# A nanobody against a DUF4440 domain-containing protein

The target, a DUF4440 domain-containing protein from Actinomycetes: MRENDEVGQVLELERQLQRAETRRDRSRLVALLADDFVEIGASGVVWTKQSILELLGGESTADGIIEVHDLSGRILDVGVVLVQWTSRRSGRRARRSSIWRRTSDGWELVHHQGTPVVDGPPDRTG

The starting nanobody: EVQLVESGGGLVRAGGSLRLSCAASLRYVSLSHLIMGWFRQDPGKEREFVAAIDGIDGSTSYPDSVKGRFTISKDNARNAVYLQMNNLKPEDTAVYYCAVRALLDLDDGEYRYWGQGTQVTVSS

This is the structural model for those sequences.
Amino acid sequence: MRENDEVGQVLELERQLQRAETRRDRSRLVALLADDFVEIGASGVVWTKQSILELLGGESTADGIIEVHDLSGRILDVGVVLVQWTSRRSGRRARRSSIWRRTSDGWELVHHQGTPVVDGPPDRTG
Amino acid sequence: EVQLVESGGGLVRAGGSLRLSCAASLRYVSLSHLIMGWFRQDPGKEREFVAAIDGIDGSTSYPDSVKGRFTISKDNARNAVYLQMNNLKPEDTAVYYCAVRALLDLDDGEYRYWGQGTQVTVSS
């Protein structure tokens, strides 16, 4: 029961991180990202907490939304949850994994990684 | 907070050359985190894409209107981006803007940071 609550909490946090309002909220990101956070983006670029926070703000001209598909989580150890999902943005997909660690105040994201999906022929549903 | 400052604009005769510079105020981000671009705009019109360079592999992109005449380049050590403009034409007259977007996703992102612009005027 408690473990199911924890996975559910972490999955909600992962969804929140994909929302534009959260990504523009510096105090929220400072709370959610571990000080030792590392992200390896789908492009292969490595980001730290500080480099992500440096790029907050700015004027948005984006025309795409990051869709969250097949979101799931599992407990790896006490206070450690692995989250997996597939992102879709502007027709491109990536497999995503995140590692969340429990803190005294909640949960913090320690690692995020995206792996691009090499798509086949164009989808006819379009 | 990222700030971009363009310089190098001015008045030049048709057929001439100018080199625009864009200095980026970066601390924890490097140019390898970014796609850097140049755009231009006449008053009352939409901004037009001019050039982009991928910070990871240095690949470049240009529209047909400037291909072969304009070259974008970068200097990682100086956190600077350049636009070499050759064989300038009166239709190249515009305010030129430097812009960056983050390489957080596969194919898309927003150009979230923009400079204030530098005027380029090409006289016939």

Residues are numbered sequentially along each chain, not by an antibody scheme. The site combined a hydrophobic patch (target V45, W47, I52 and L55), the stretch from G57 to A62, and a basic cluster (R89, R92 and R96). The nanobody's CDR1 lay against the helix carrying target E54 and L55, CDR2 touched S43 and V45, and CDR3 reached from the hydrophobic patch to the arginines.

All structures and binding effects here were computed, and experiments might show something different.

## 1. G109E

For the G109E mutant, the predicted affinity improved. In CDR3, glycine had only grazed target R89, whereas glutamate formed a salt bridge with it and a hydrogen bond to target S60. An acid beside the basic cluster plausibly helped, although the pose also shifted and rearranged other contacts. This became the best design so far.

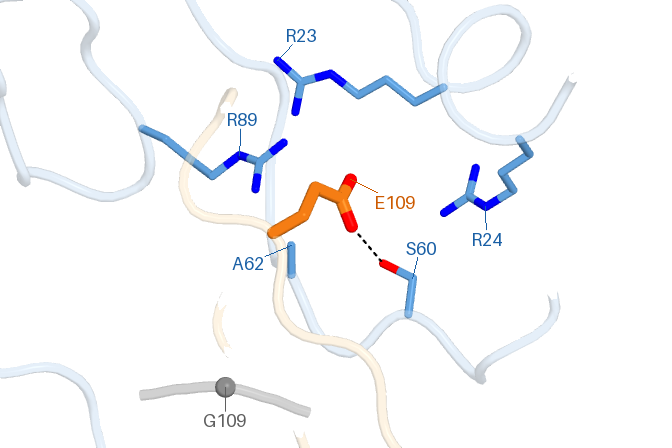
G109E near target R23, S60 and R89, with the old binder laid onto the new pose, the old residue gray, the new one orange and target residues blue. Here and below, any dashes link polar atoms that lie close in one sampled model; the discussion ignores those that don't recur across predictions.

## 2. H33I and L106S

Taken together, H33I and L106S were predicted to hurt binding. In CDR1, isoleucine kept the histidine's contact with target V45 and added W47. In CDR3, L106 had rested against target E39 and H112, with backbone hydrogen bonds to R23 and E39; serine made only glancing contacts. The smaller side chain may have left the loop poorly seated, but neither change was tested alone, and both were discarded.

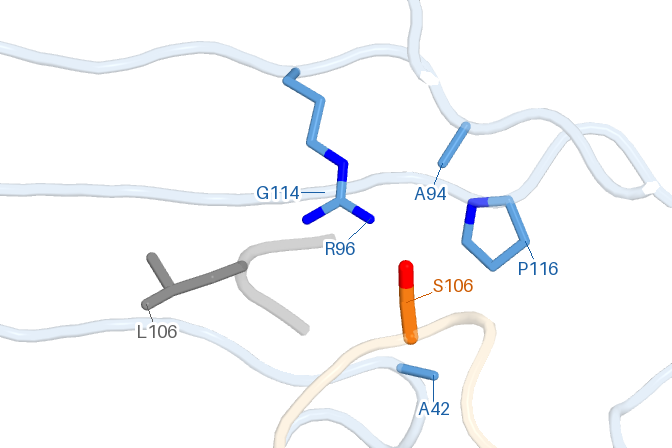
L106S near target A42, R96 and G114, with the old binder laid onto the new pose.

## 3. R112N

With R112N, modelled binding held steady. Both residues made the same backbone-to-backbone hydrogen bond with target E59, suggesting that this CDR3 position worked mainly through its main chain. Arginine was retained.

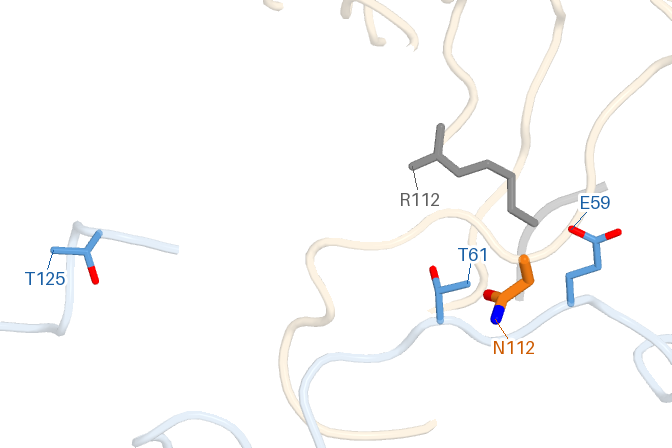
R112N near target E59 and T61.

## 4. Y113F

With Y113F, the predicted association with the target improved. Removing this CDR3 hydroxyl cost a hydrogen bond to the backbone of target L55, but the ring stayed against L55 and G58 and now also met G57. Glycines leave backbone exposed for a flat ring to cover, and that fit apparently mattered more than the polar bond. The mutant became the best design so far.

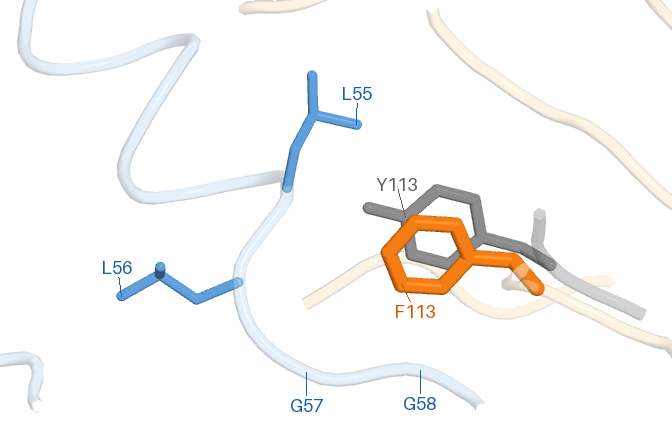
Y113F beside target L55, G57 and G58.

## 5. D108E and E109L

In predicted binding, the D108E/E109L mutant was improved. Binder D108 had scarcely reached target R89. Glutamate, one methylene longer, lay against R89, hydrogen-bonded to it through the backbone, and formed salt bridges with R89 and R92. Next door, leucine gave up the bridge that E109 had been making with R92 and touched the target only lightly.

The charge pairing thus seemed to pass from position 109 to 108, though neither change could be credited alone. Both entered the best design so far.

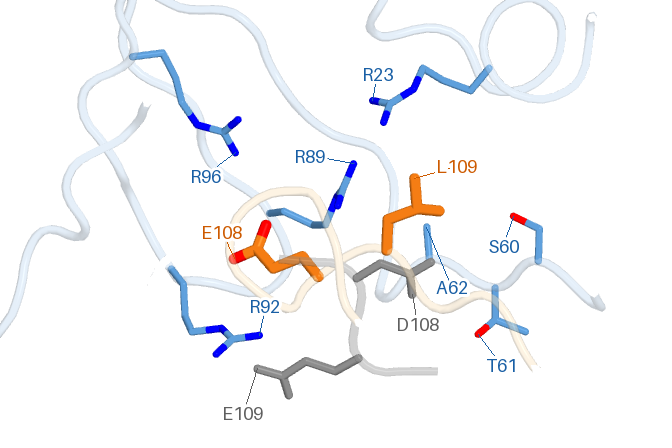
D108E and E109L near target S60, R89 and R92.

## 6. L109W

For the L109W mutant, the computed affinity held steady. Tryptophan reached target Q18, A20, R23 and I66, while binder Y111 lost touch with target S60. The added contact brought no net benefit, suggesting that position 109 tolerated bulk without needing it. Leucine stayed.

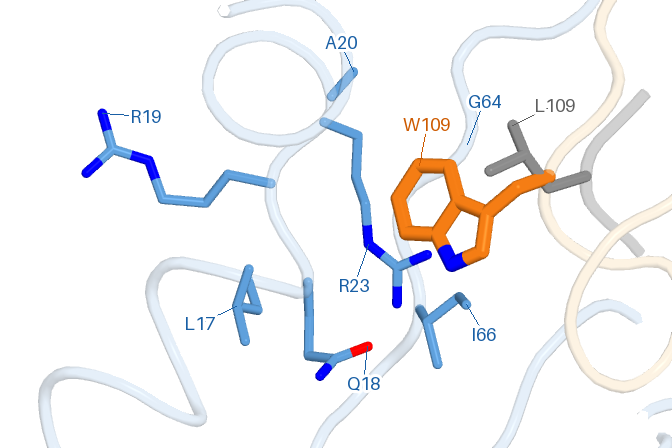
L109W near target Q18, A20, R23 and I66.

## 7. H33F

On its own, H33F was predicted to hurt binding severely. Phenylalanine met target V45 and W47 just as histidine had, but the pose shifted, and binder D105 and E108 lost their backbone hydrogen bonds to target E39 and R89. The smaller, more polar histidine may have suited the placement of the whole nanobody better, although the local contacts did not show why. The change was rejected.

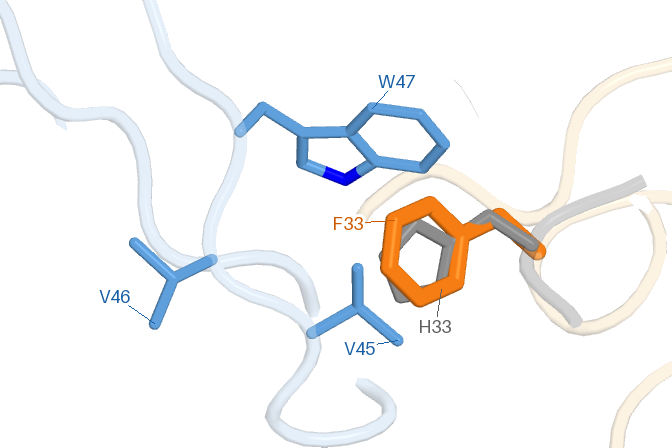
H33F beside target V45 and W47.

## 8. H33F and D54N

With H33F and D54N, predicted binding weakened. The ring again rested on target V45 and W47, while binder L106 lost target R96 and binder Y111 lost target L56. Position 54, in CDR2, made no lasting target contact as either residue, so the contacts did not explain why the loss was milder than with H33F alone. Neither change was kept.

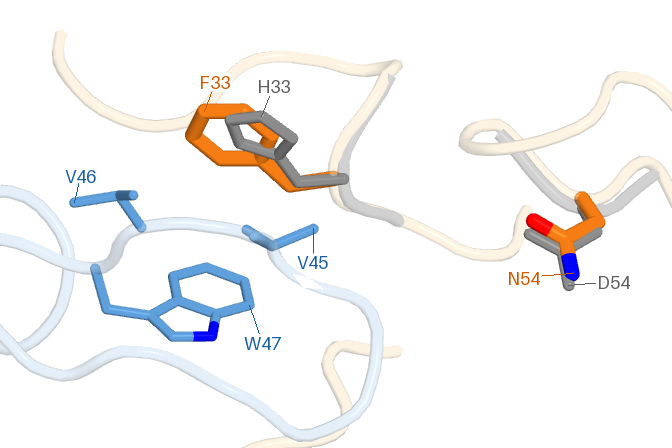
H33F and D54N, with target V45, V46 and W47.

## 9. D105P

With D105P, the modelled association deteriorated. This CDR3 aspartate had formed salt bridges with target R89 and R96 and a backbone hydrogen bond to E39. Proline lay against E39 and G41 and accepted a backbone hydrogen bond from R96, but it has neither a charge nor an amide hydrogen. Losing the salt bridges probably contributed, and aspartate was retained.

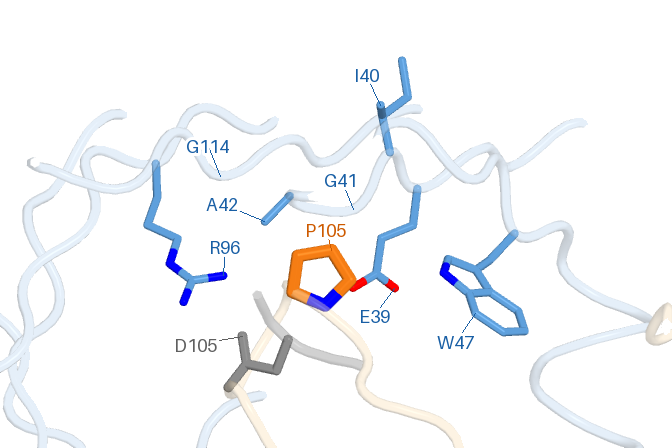
D105P near target E39, G41 and R96.

## 10. I35Y

In computed binding, the I35Y mutant was essentially unchanged. Neither side chain at this CDR1 position engaged the target consistently, which fitted the neutral result. The change was not adopted.

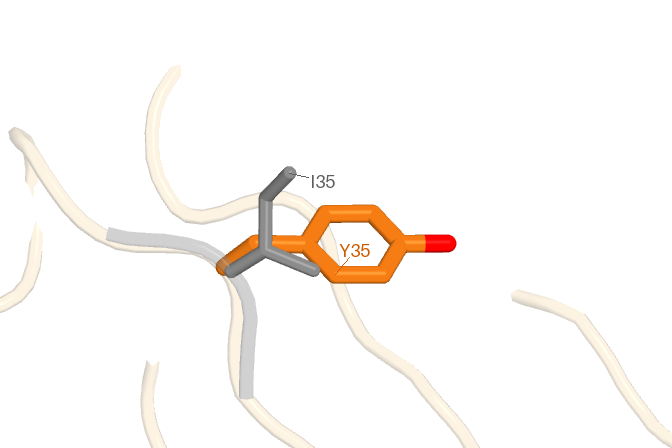
I35Y, with no target residue close enough to be drawn.

## 11. E110A and R112K

For the E110A/R112K mutant, the predicted affinity declined. Both CDR3 positions kept their main-chain hydrogen bonds, 110 with target T61 and 112 with target E59, but alanine lost glutamate's additional bond to T61. Since position 112 had tolerated asparagine, E110A was the likelier cause, though it was not isolated. Both changes were dropped.

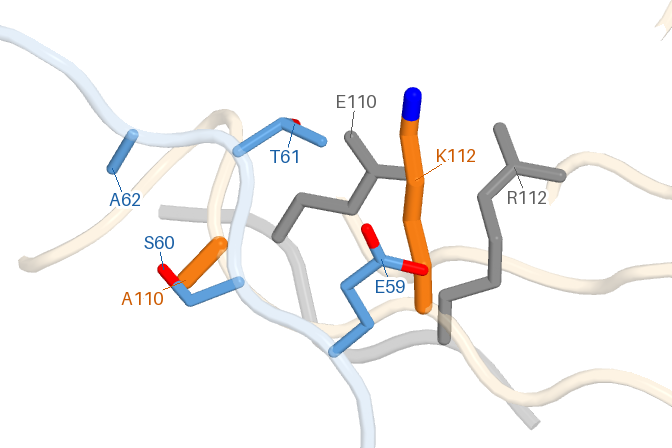
E110A and R112K beside target E59 and T61.

## 12. D107G

The D107G change was predicted to hurt binding. Aspartate had only brushed target A42, and glycine only brushed Q18, R23 and I66, so direct contacts explained little. Neighboring binder L106 lost its contact with target R96, however. Glycine may have loosened CDR3, or the missing charge may have reduced attraction to the arginines. Aspartate stayed.

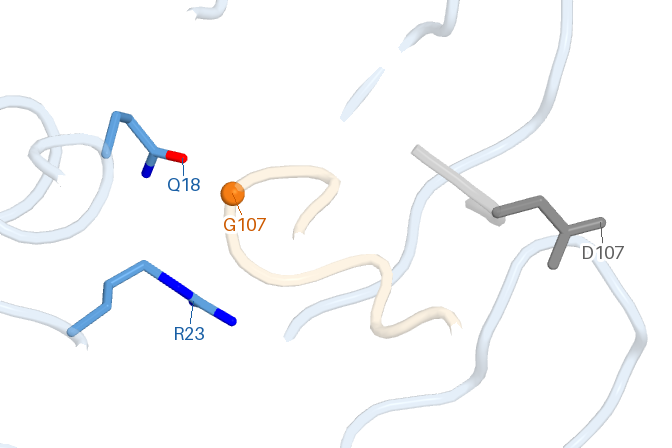
D107G near target Q18 and R23, with the old binder laid onto the new pose.

## 13. D105Y

With D105Y, modelled binding weakened sharply. Tyrosine kept the backbone hydrogen bond to target E39 and settled against target L17, E39 and H112 in a shifted pose. As with proline, the salt bridges to R89 and R96 disappeared, and new packing apparently could not replace them. The mutant was set aside.

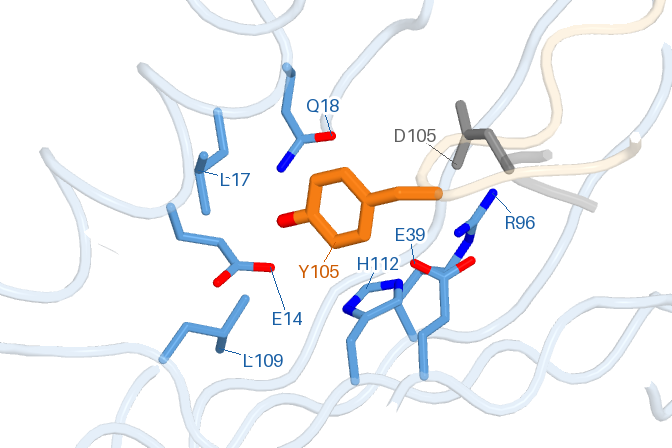
D105Y near target L17, E39, R96 and H112.

## 14. L26I

With L26I, the predicted association deteriorated greatly. This CDR1 leucine had made only marginal contact with target E54, yet the mutant could not be placed reliably, so its contacts offered no explanation. Branching nearer the backbone might have disturbed binder residues 27 to 29, whose main chain hydrogen-bonded to E54. Leucine was retained.

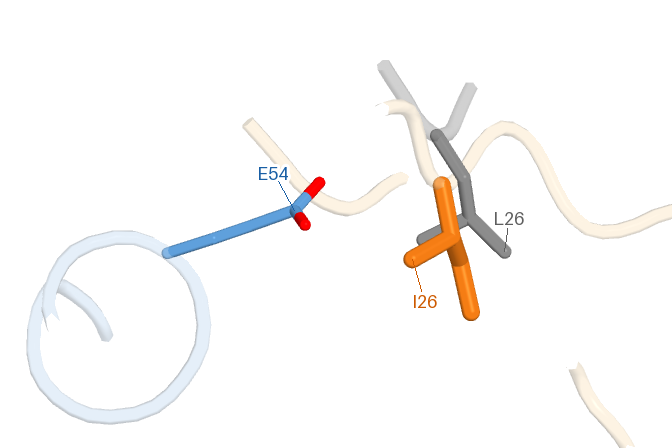
L26I near target E54.

## 15. L104F and L106I

In predicted binding, the L104F/L106I mutant was severely impaired. Binder L104 had nestled against target W47, I52 and L55; phenylalanine kept only I52 and added E39. Binder L106 had covered target A42, R96 and G114; isoleucine kept only A42 and gained a backbone hydrogen bond to R92. Side-chain shape seemed to matter beyond hydrophobicity, but the two effects could not be separated. Both leucines stayed.

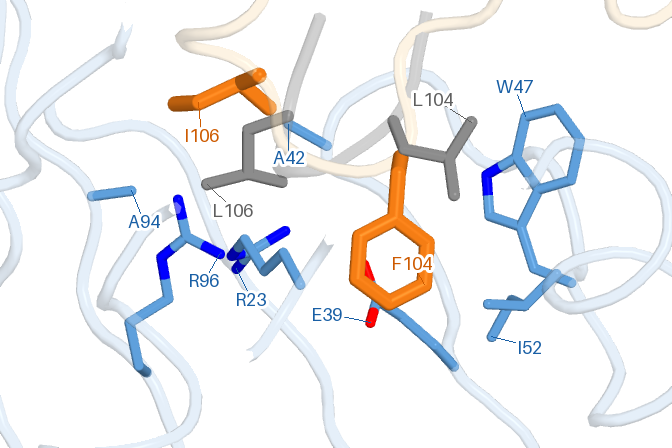
L104F and L106I near target A42, W47, I52 and R96.

## 16. D105T

For the D105T mutant, the computed affinity declined steeply. Threonine hydrogen-bonded to target R96 and lay against R96 and G114, but both salt bridges and the backbone bond to E39 were lost, and the pose shifted. Every neutral replacement tried here had fared worse, pointing to a need for the carboxylate. The change was rejected.

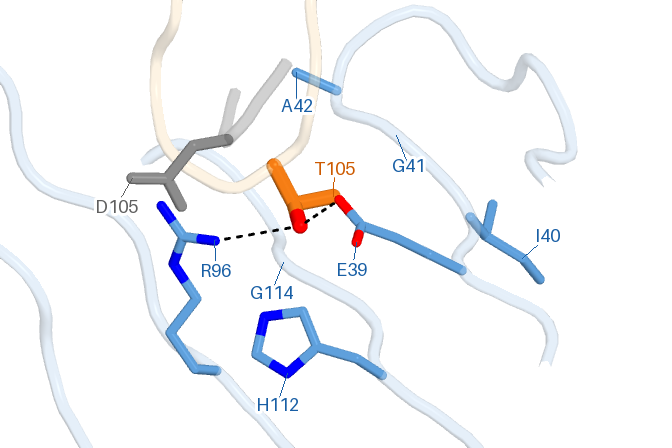
D105T near target E39, R96 and G114.

## What the target wants from a binder

The best design overall came from trial 5 and differed from the start by D108E, G109L and Y113F. It was predicted to bind far better than the starting nanobody, with moderate confidence in the modelled interface.

Its sequence: EVQLVESGGGLVRAGGSLRLSCAASLRYVSLSHLIMGWFRQDPGKEREFVAAIDGIDGSTSYPDSVKGRFTISKDNARNAVYLQMNNLKPEDTAVYYCAVRALLDLDELEYRFWGQGTQVTVSS

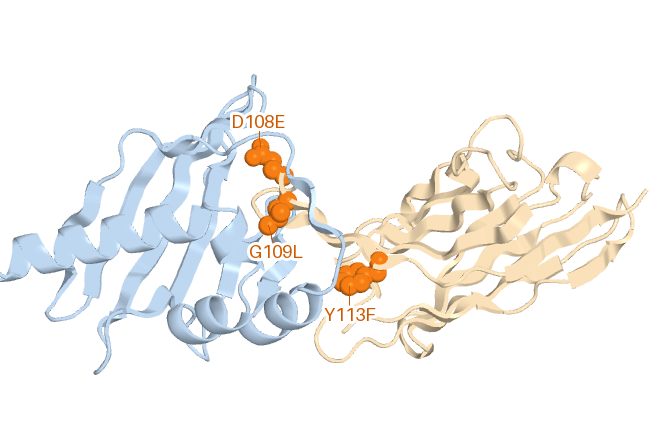
The whole final complex, with the target pale blue, the binder pale orange and side chains differing from the start as orange spheres.

The predictions favored acids facing the target's basic cluster: binder D105 paired with R89 and R96, and E108 with R89 and R92. They also favored a nonpolar ring at binder 113, over target L55, G57 and G58. The preferred design kept leucines at 104 and 106, the first on the hydrophobic patch and the second across target A42, R96 and G114, and histidine at 33 against target V45 and W47.

Backbone hydrogen bonds completed the modelled interface, from binder 27 to 29 onto target E54 and from binder 110 and 112 onto target T61 and E59, with E110 bonding to T61 a second time. Binder positions 35, 109 and 112 each tolerated a substitution.

The predictions argued against neutral residues at binder 105, phenylalanine at 33, and exchanging both CDR3 leucines for other hydrophobic shapes. They also disfavored isoleucine at 26 and glycine at 107, positions that seemed to matter despite having almost no contact with the target.